Reshaping an antibody Fv against VorD

The surface this antibody covers is a patchwork of loops, helix and strand, with exposed hydrophobic side chains beside an acidic loop. It belongs to VorD, a subunit of archaeal ketoisovalerate oxidoreductase. Every structure and binding outcome here comes from prediction, and none has been measured.

The target sequence: MFILSSAVSISMAKDKKLVQSTNCNGCGICVTVCPTNTKLSKAEDFDIEAAKLAIHVTNGNAVIDYEACIACGICSKNCPVGSLTMVQI

The starting Fv: VH: QVQLQQSGPRLVRPSQTLSLTCAISGDSLSDTEYSWSWIRQSPSRGLEWLGRTQILFPWANKYAVSVESRITVNPDTSRNQFTLQLNSVTPEDTALYYCARRRTREDKDRVFNYWGQGTLVTVSS VL: QSALTQPASVSGSPGQSITISCTGTSSDVKLDKDLHWYQQHPDKAPKVLLYEVSKRASGVSSRFSGSKSGNTASLTISGLQAEDQADYHCQSSLKGGIYVFGGGTKLTVL

A model of the two together, with the target as the first chain:
């Protein structure tokens, strides 16, 4: 198809990408503040066991779904340990 | 090591609220990998799933139809515990109550594999 | 409503094979990947015996096997032993993330 699928991600995020370091404490604040996750959680048929969250916690660490993440940076601003940052690409 | 420790009263009078607490150690309620349920057992109905919470999205809790008008499950991440509140109890609510953990995201682990010790609650005048 | 039906009791003698049935009463009951069996000894919480119809949990003897046909799942215990005397529960899901248990079966070893 197009290499523009990467460019579509970038144009939504203005050349920024969410990255994480190894100091995550698994608190889940990023999951609750993520606007993509919040929208999913308010759907009538929301089921946490089936939902495709943009960011979630597994084995005590945040995991980012880059296809769903819009690179808005809200989770980065709210991370209490600074494990999530926005990086220029 | 994951452990679920239950606490709460063993005798509740009809029309009152049954409240039980499940405290978790060796695991975190904030993980989205698990869901946390209350299950009760009686001779007449066997095991009966009552409801579950996903801590981070409590508005999305699920409850069994039989109790959905009377039940609330409340997470408390600061104490790493969750509670059952069952309103307007009758003698039909007499049962052994368990809390239990279920994995949400892996097919082969989607069983209730950790259970509390159980709390026998009697609803009687 | 009762979504999974089990016989209330089953009995057998040591060395025999017995089967415990679990029948779905609604098309919404998942008897495939969400069908599990739990064993419960007196005064203990249930523990996983079989999951996903036929897969044995860690440490479970090969004497325990599971199958399904139509809307009925079956737990078979071969070479029955005294320690198999327990309650057995099937569990599955309904749509919308609702979990259901069967009524339970008391196995008596004669």

Numbering runs sequentially along each chain, and binder residues carry the label VH or VL. At the start, VH L56 and F57 in CDR-H2 rest on target V31. VH R52 pairs with target D47, while VH R102, VH R110 and VL Y99 gather around target E49. We compare each mutant with the parent sequence, the best design so far.

We begin with VH R52N, R102L and R105D, and predicted binding goes down. VH R52 and R102 form salt bridges to target D47 and E49, while VH R105 only grazes target H56. Removing positive charge beside an acidic loop is a plausible cause, but the mutant has no reliable pose to inspect.

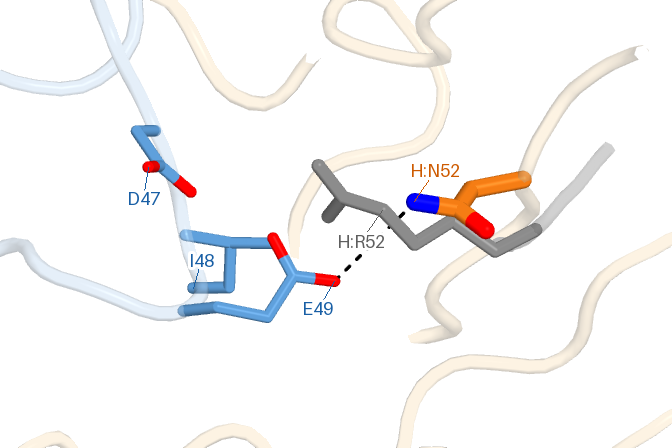
VH R52N beside target D47, I48 and E49, with the old side chain gray, the new one orange and target residues blue. Each close-up shows one of several predicted models, with close polar atoms joined by dashes; the description keeps to bonds found in a majority of the models.

Prediction places VH Q54N above the parent sequence. This CDR-H2 amide, now one methylene shorter, still touches target I48, but the pose shifts. VH T32 releases target V31 and V57, VH E33 meets target V57 and hydrogen-bonds to the G60 backbone, and VH L56 reaches target G28. The benefit probably comes from this reseating, and we keep the swap.

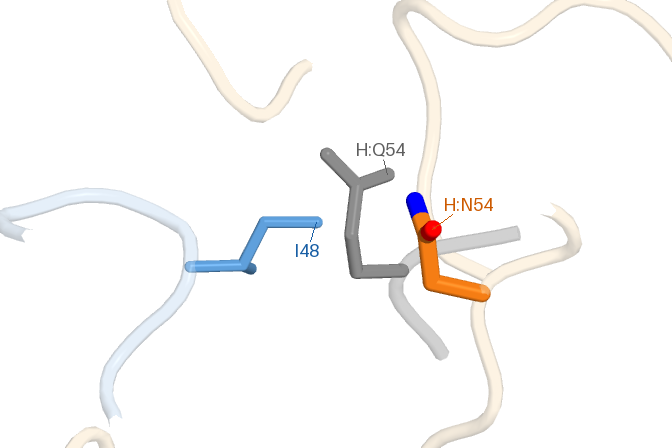
VH Q54N beside target I48.

With VH T104I, VH K108G and VL K30R, modelled binding remains comparable. In CDR-H3, the isoleucine keeps threonine's contact with target I48 and adds E49, though VH R102 stops packing there. The other two positions make no lasting contact before or after, and the parent sequence stands.

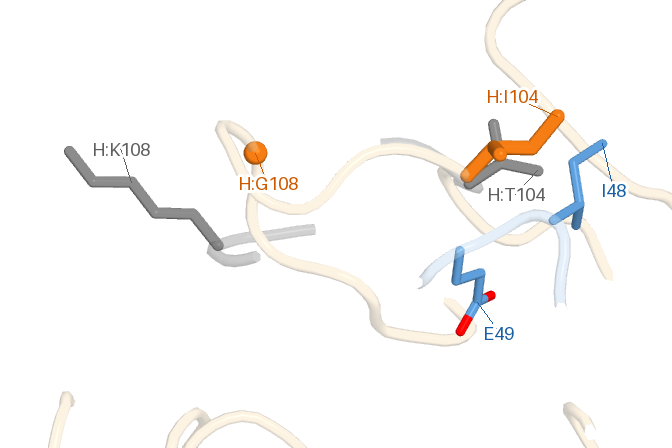
VH T104I and K108G with target I48 and E49.

For VH F57Y, R102H and R103Y, binding is expected to deteriorate sharply. In the parent sequence, VH F57 nestles among target V31, N37, S41, F46 and I48, while VH R102 pairs with target E49 and VH R103 brushes it. Burying a hydroxyl and losing a salt bridge could both hurt, but with three swaps and no dependable pose, we cannot divide the blame.

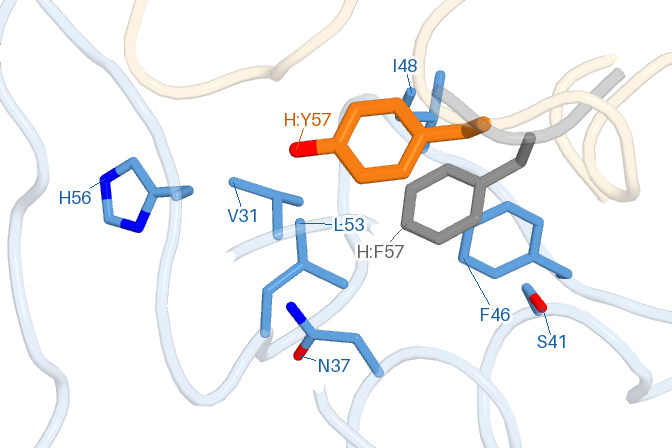
VH F57Y laid onto the parent's pose, amid target residues including V31, F46 and I48.

The mutant with VH D31N, VH T104I and VL K30R is a predicted equal of the parent sequence. Isoleucine leans on target I48 as threonine does, and the two CDR1 positions have no steady hold either way. We keep none of these swaps.

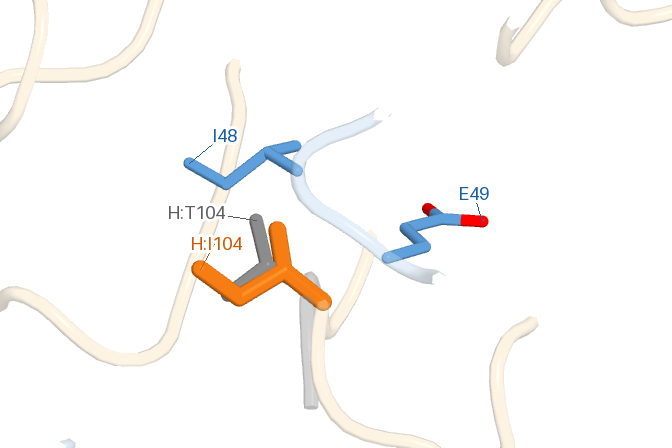
VH T104I near target I48 and E49.

Next is VH W59H in CDR-H2, and computed binding holds level. Histidine preserves tryptophan's hydrogen bond to target S41 but gives up its packing on S41 and K42. The large ring therefore looks dispensable, though the parent sequence stays unchanged.

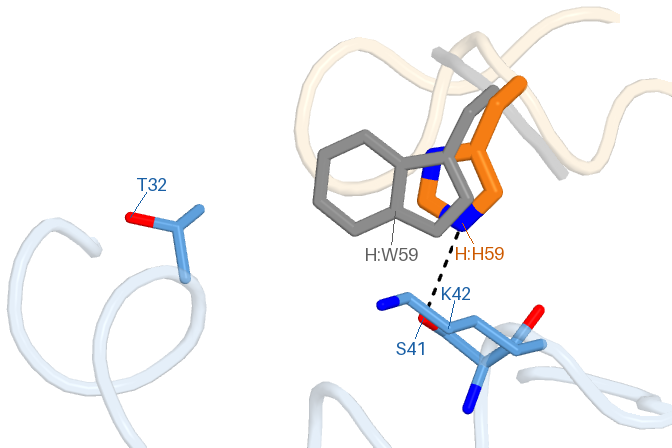
VH W59H with target T32, S41 and K42.

Taken alone, VH T104I ranks level with the parent sequence in the prediction. Its contact extends from target I48 to E49 as well, but the extra hydrocarbon apparently buys little, and we leave it aside.

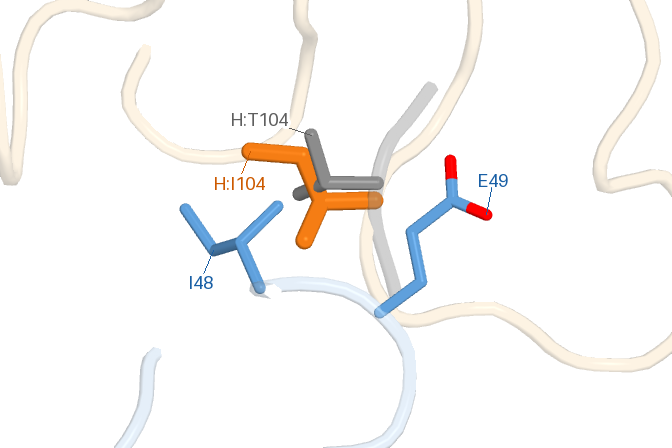
The single swap VH T104I beside target I48 and E49.

After VH R103K, VH E106Y and VL Y99H, predicted binding deteriorates. The VL histidine retains tyrosine's hydrogen bond and packing with target E49, while VH position 103 loses only a glancing touch. VH E106, however, trades a hydrogen bond to target T58 for tyrosine's faint contact with K52. VH E33 also loses its grip on target V57, N59 and G60, and new contacts from VH D31 and T32 seem not to compensate.

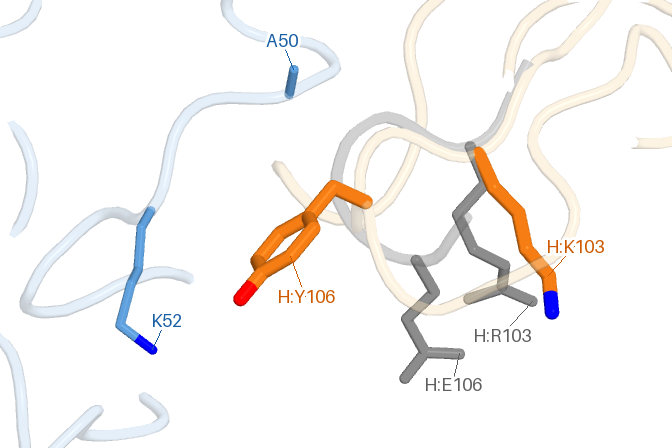
VH E106Y and R103K near target A50 and K52, with the old binder laid onto the new pose.

For VH L56F with VL G97L and Y99G, the model expects weaker binding. Phenylalanine still covers target G28 and V31, but leucine's backbone hydrogen bond to target T32 disappears. In CDR-L3, position 97 exchanges a backbone hydrogen bond to target D47 for packing, and glycine at 99 abandons target E49. The pose shifts and VH E33 lets go, so several losses may contribute.

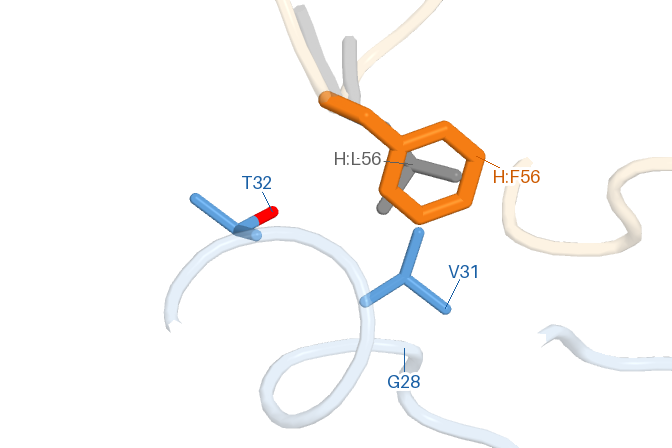
VH L56F with target G28, V31 and T32.

Mutant VH R110W behaves in the model as a compromised binder. This CDR-H3 arginine lies against target E49, pairs with its charge and hydrogen-bonds to its backbone. Tryptophan is neutral and rigid, and finds no stable contact. Because the swap comes alone, it is good evidence that this site suits a long, positive hydrogen-bond donor.

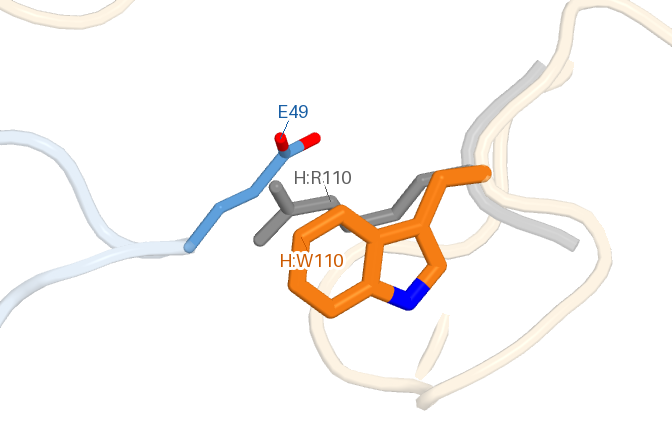
VH R110W beside target E49.

Now take VH R103H, where predicted binding moves neither way. Both side chains merely skim target E49, so this arginine appears far less important. New hydrogen bonds from VH D107 and K108 to target T58 and N59 bring no evident benefit, and we pass over the swap.

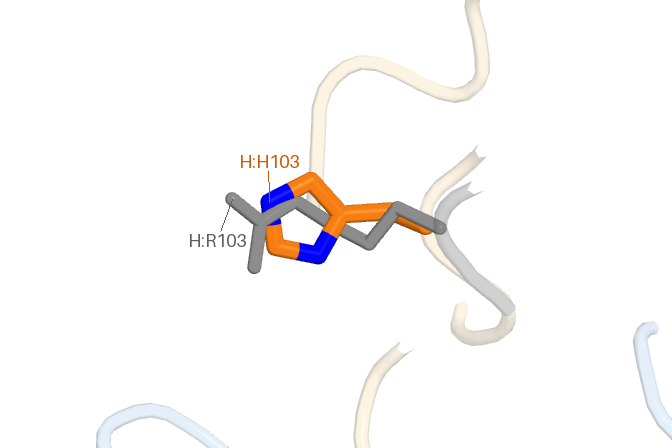
VH R103H, with no target residue near enough to draw.

The calculation puts VH W59L, VH R110N and VL G97D far below the parent sequence, with no trustworthy pose. The original residues hydrogen-bond to target S41, E49 and D47, respectively. Leucine's side chain cannot hydrogen-bond, asparagine has no charge, and aspartate could repel the acidic loop. Any of these might contribute.

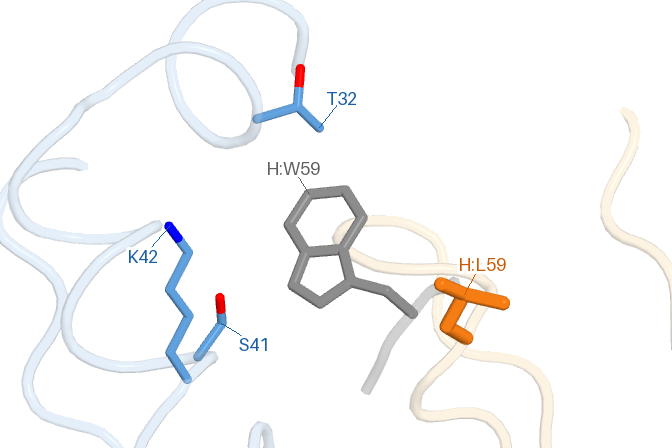
VH W59L with target T32, S41 and K42.

With VH L56Y, VH R103K and VL G97Y, modelled binding weakens. The VH tyrosine keeps target G28 and V31, and the VL tyrosine lies against target D47, but both positions lose their backbone hydrogen bonds. The lysine makes no steady contact. Again the pose shifts and VH E33 disengages, suggesting that bulk at VH 56, VL 97 or both unsettles the fit.

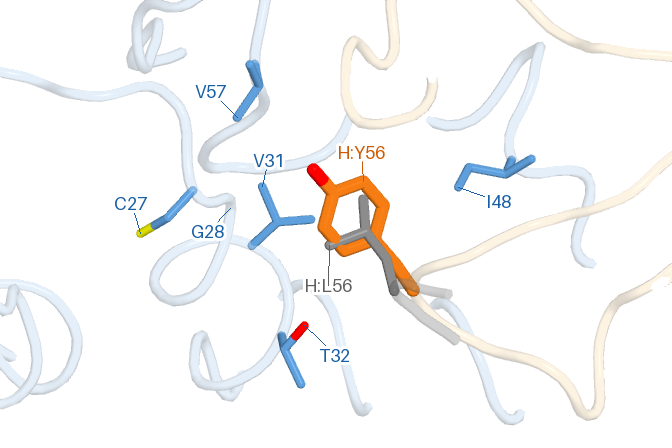
VH L56Y among target residues including G28, V31 and T32.

For VH Y34L, VH T104I and VL V29I, binding is expected to improve. VH I104 again adds target E49 to I48, while neither CDR1 position holds the target before or after. VH T32 gains a hydrogen bond to the target G26 backbone and VH W59 reaches target T32, although VH N54 loses target I48 and VL G97 its bond to D47. Since VH T104I alone is neutral, the CDR1 swaps may help indirectly by adjusting the loops. All three enter the parent sequence.

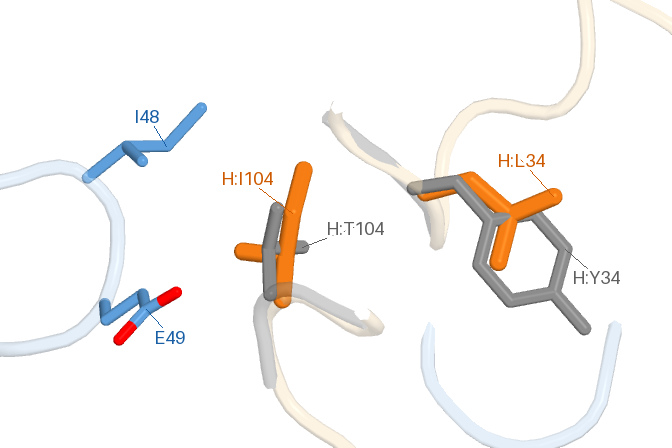
VH T104I and Y34L with target I48 and E49.

The mutant with VH W59H, VH V111Y and VL I98R emerges as a better predicted binder. Histidine keeps the hydrogen bond to target S41 and sheds tryptophan's packing on T32, S41 and K42. The two CDR3 positions have no steady contact in either form, and other contacts are lost, so the contacts do not explain the gain. We carry all three forward.

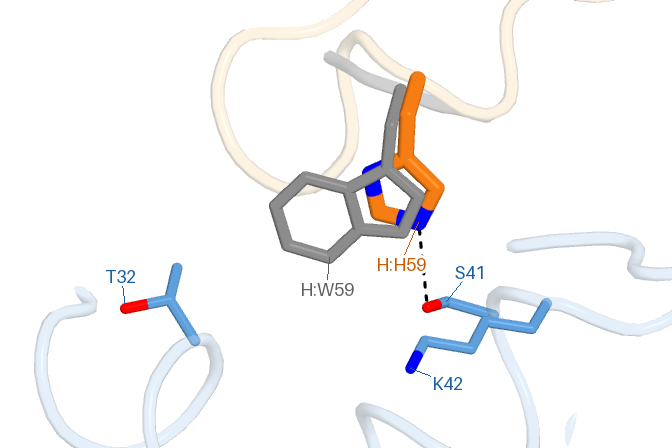
VH W59H beside target T32, S41 and K42.

For VL K30R, the forecast is no real change in binding. In this parent sequence the CDR-L1 lysine forms a salt bridge with target D47. Arginine does not, and the bridge from VH R110 to target E49 also drops out, so losing salt bridges need not change the outcome. The lysine stays.

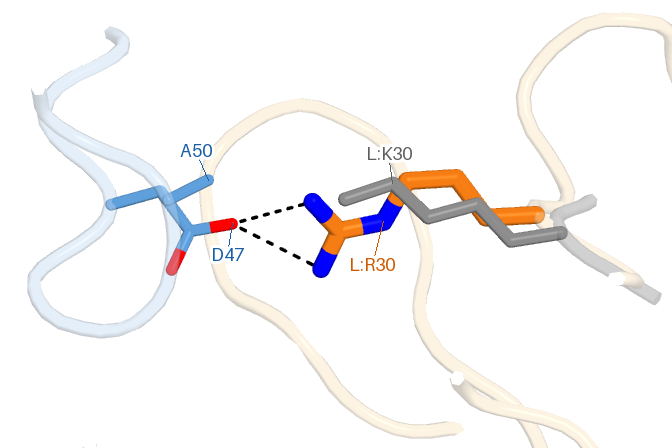
VL K30R with target D47 and A50.

The best design thus carries VH Y34L, Q54N, W59H, T104I and V111Y, with VL V29I and I98R. It is predicted to bind far better than the start, with moderate confidence in the modelled interface.

Its sequence: VH: QVQLQQSGPRLVRPSQTLSLTCAISGDSLSDTELSWSWIRQSPSRGLEWLGRTNILFPHANKYAVSVESRITVNPDTSRNQFTLQLNSVTPEDTALYYCARRRIREDKDRYFNYWGQGTLVTVSS VL: QSALTQPASVSGSPGQSITISCTGTSSDIKLDKDLHWYQQHPDKAPKVLLYEVSKRASGVSSRFSGSKSGNTASLTISGLQAEDQADYHCQSSLKGGRYVFGGGTKLTVL

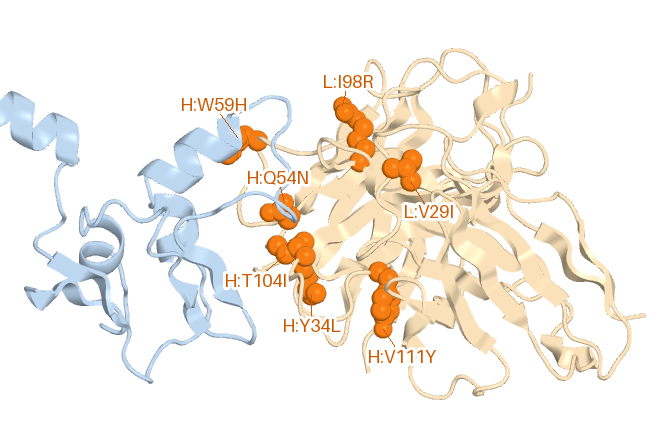
The whole final complex, with the target pale blue, the binder pale orange and side chains that differ from the start as orange spheres.

So what does VorD want? The predictions favor positive charge and hydrogen-bond donors around target E49, most clearly VH R110, accompanied by VH R102 and VL Y99. Over target V31, F46 and I48, they favor a hydrophobic cover from VH L56 and F57, with the shorter amide at VH 54. At VH 59, a ring that hydrogen-bonds to target S41 seems sufficient, while VH T32 and E33 hold the target backbone at G26, N59 and G60.

The predictions argue against tryptophan at VH 110 and, from combined swaps only, against stripping the arginines at VH 52 and 102 or enlarging VH 56, VH 57 and VL 97. They favor preserving this core and exploring the loop positions around it, including those with no steady contact of their own.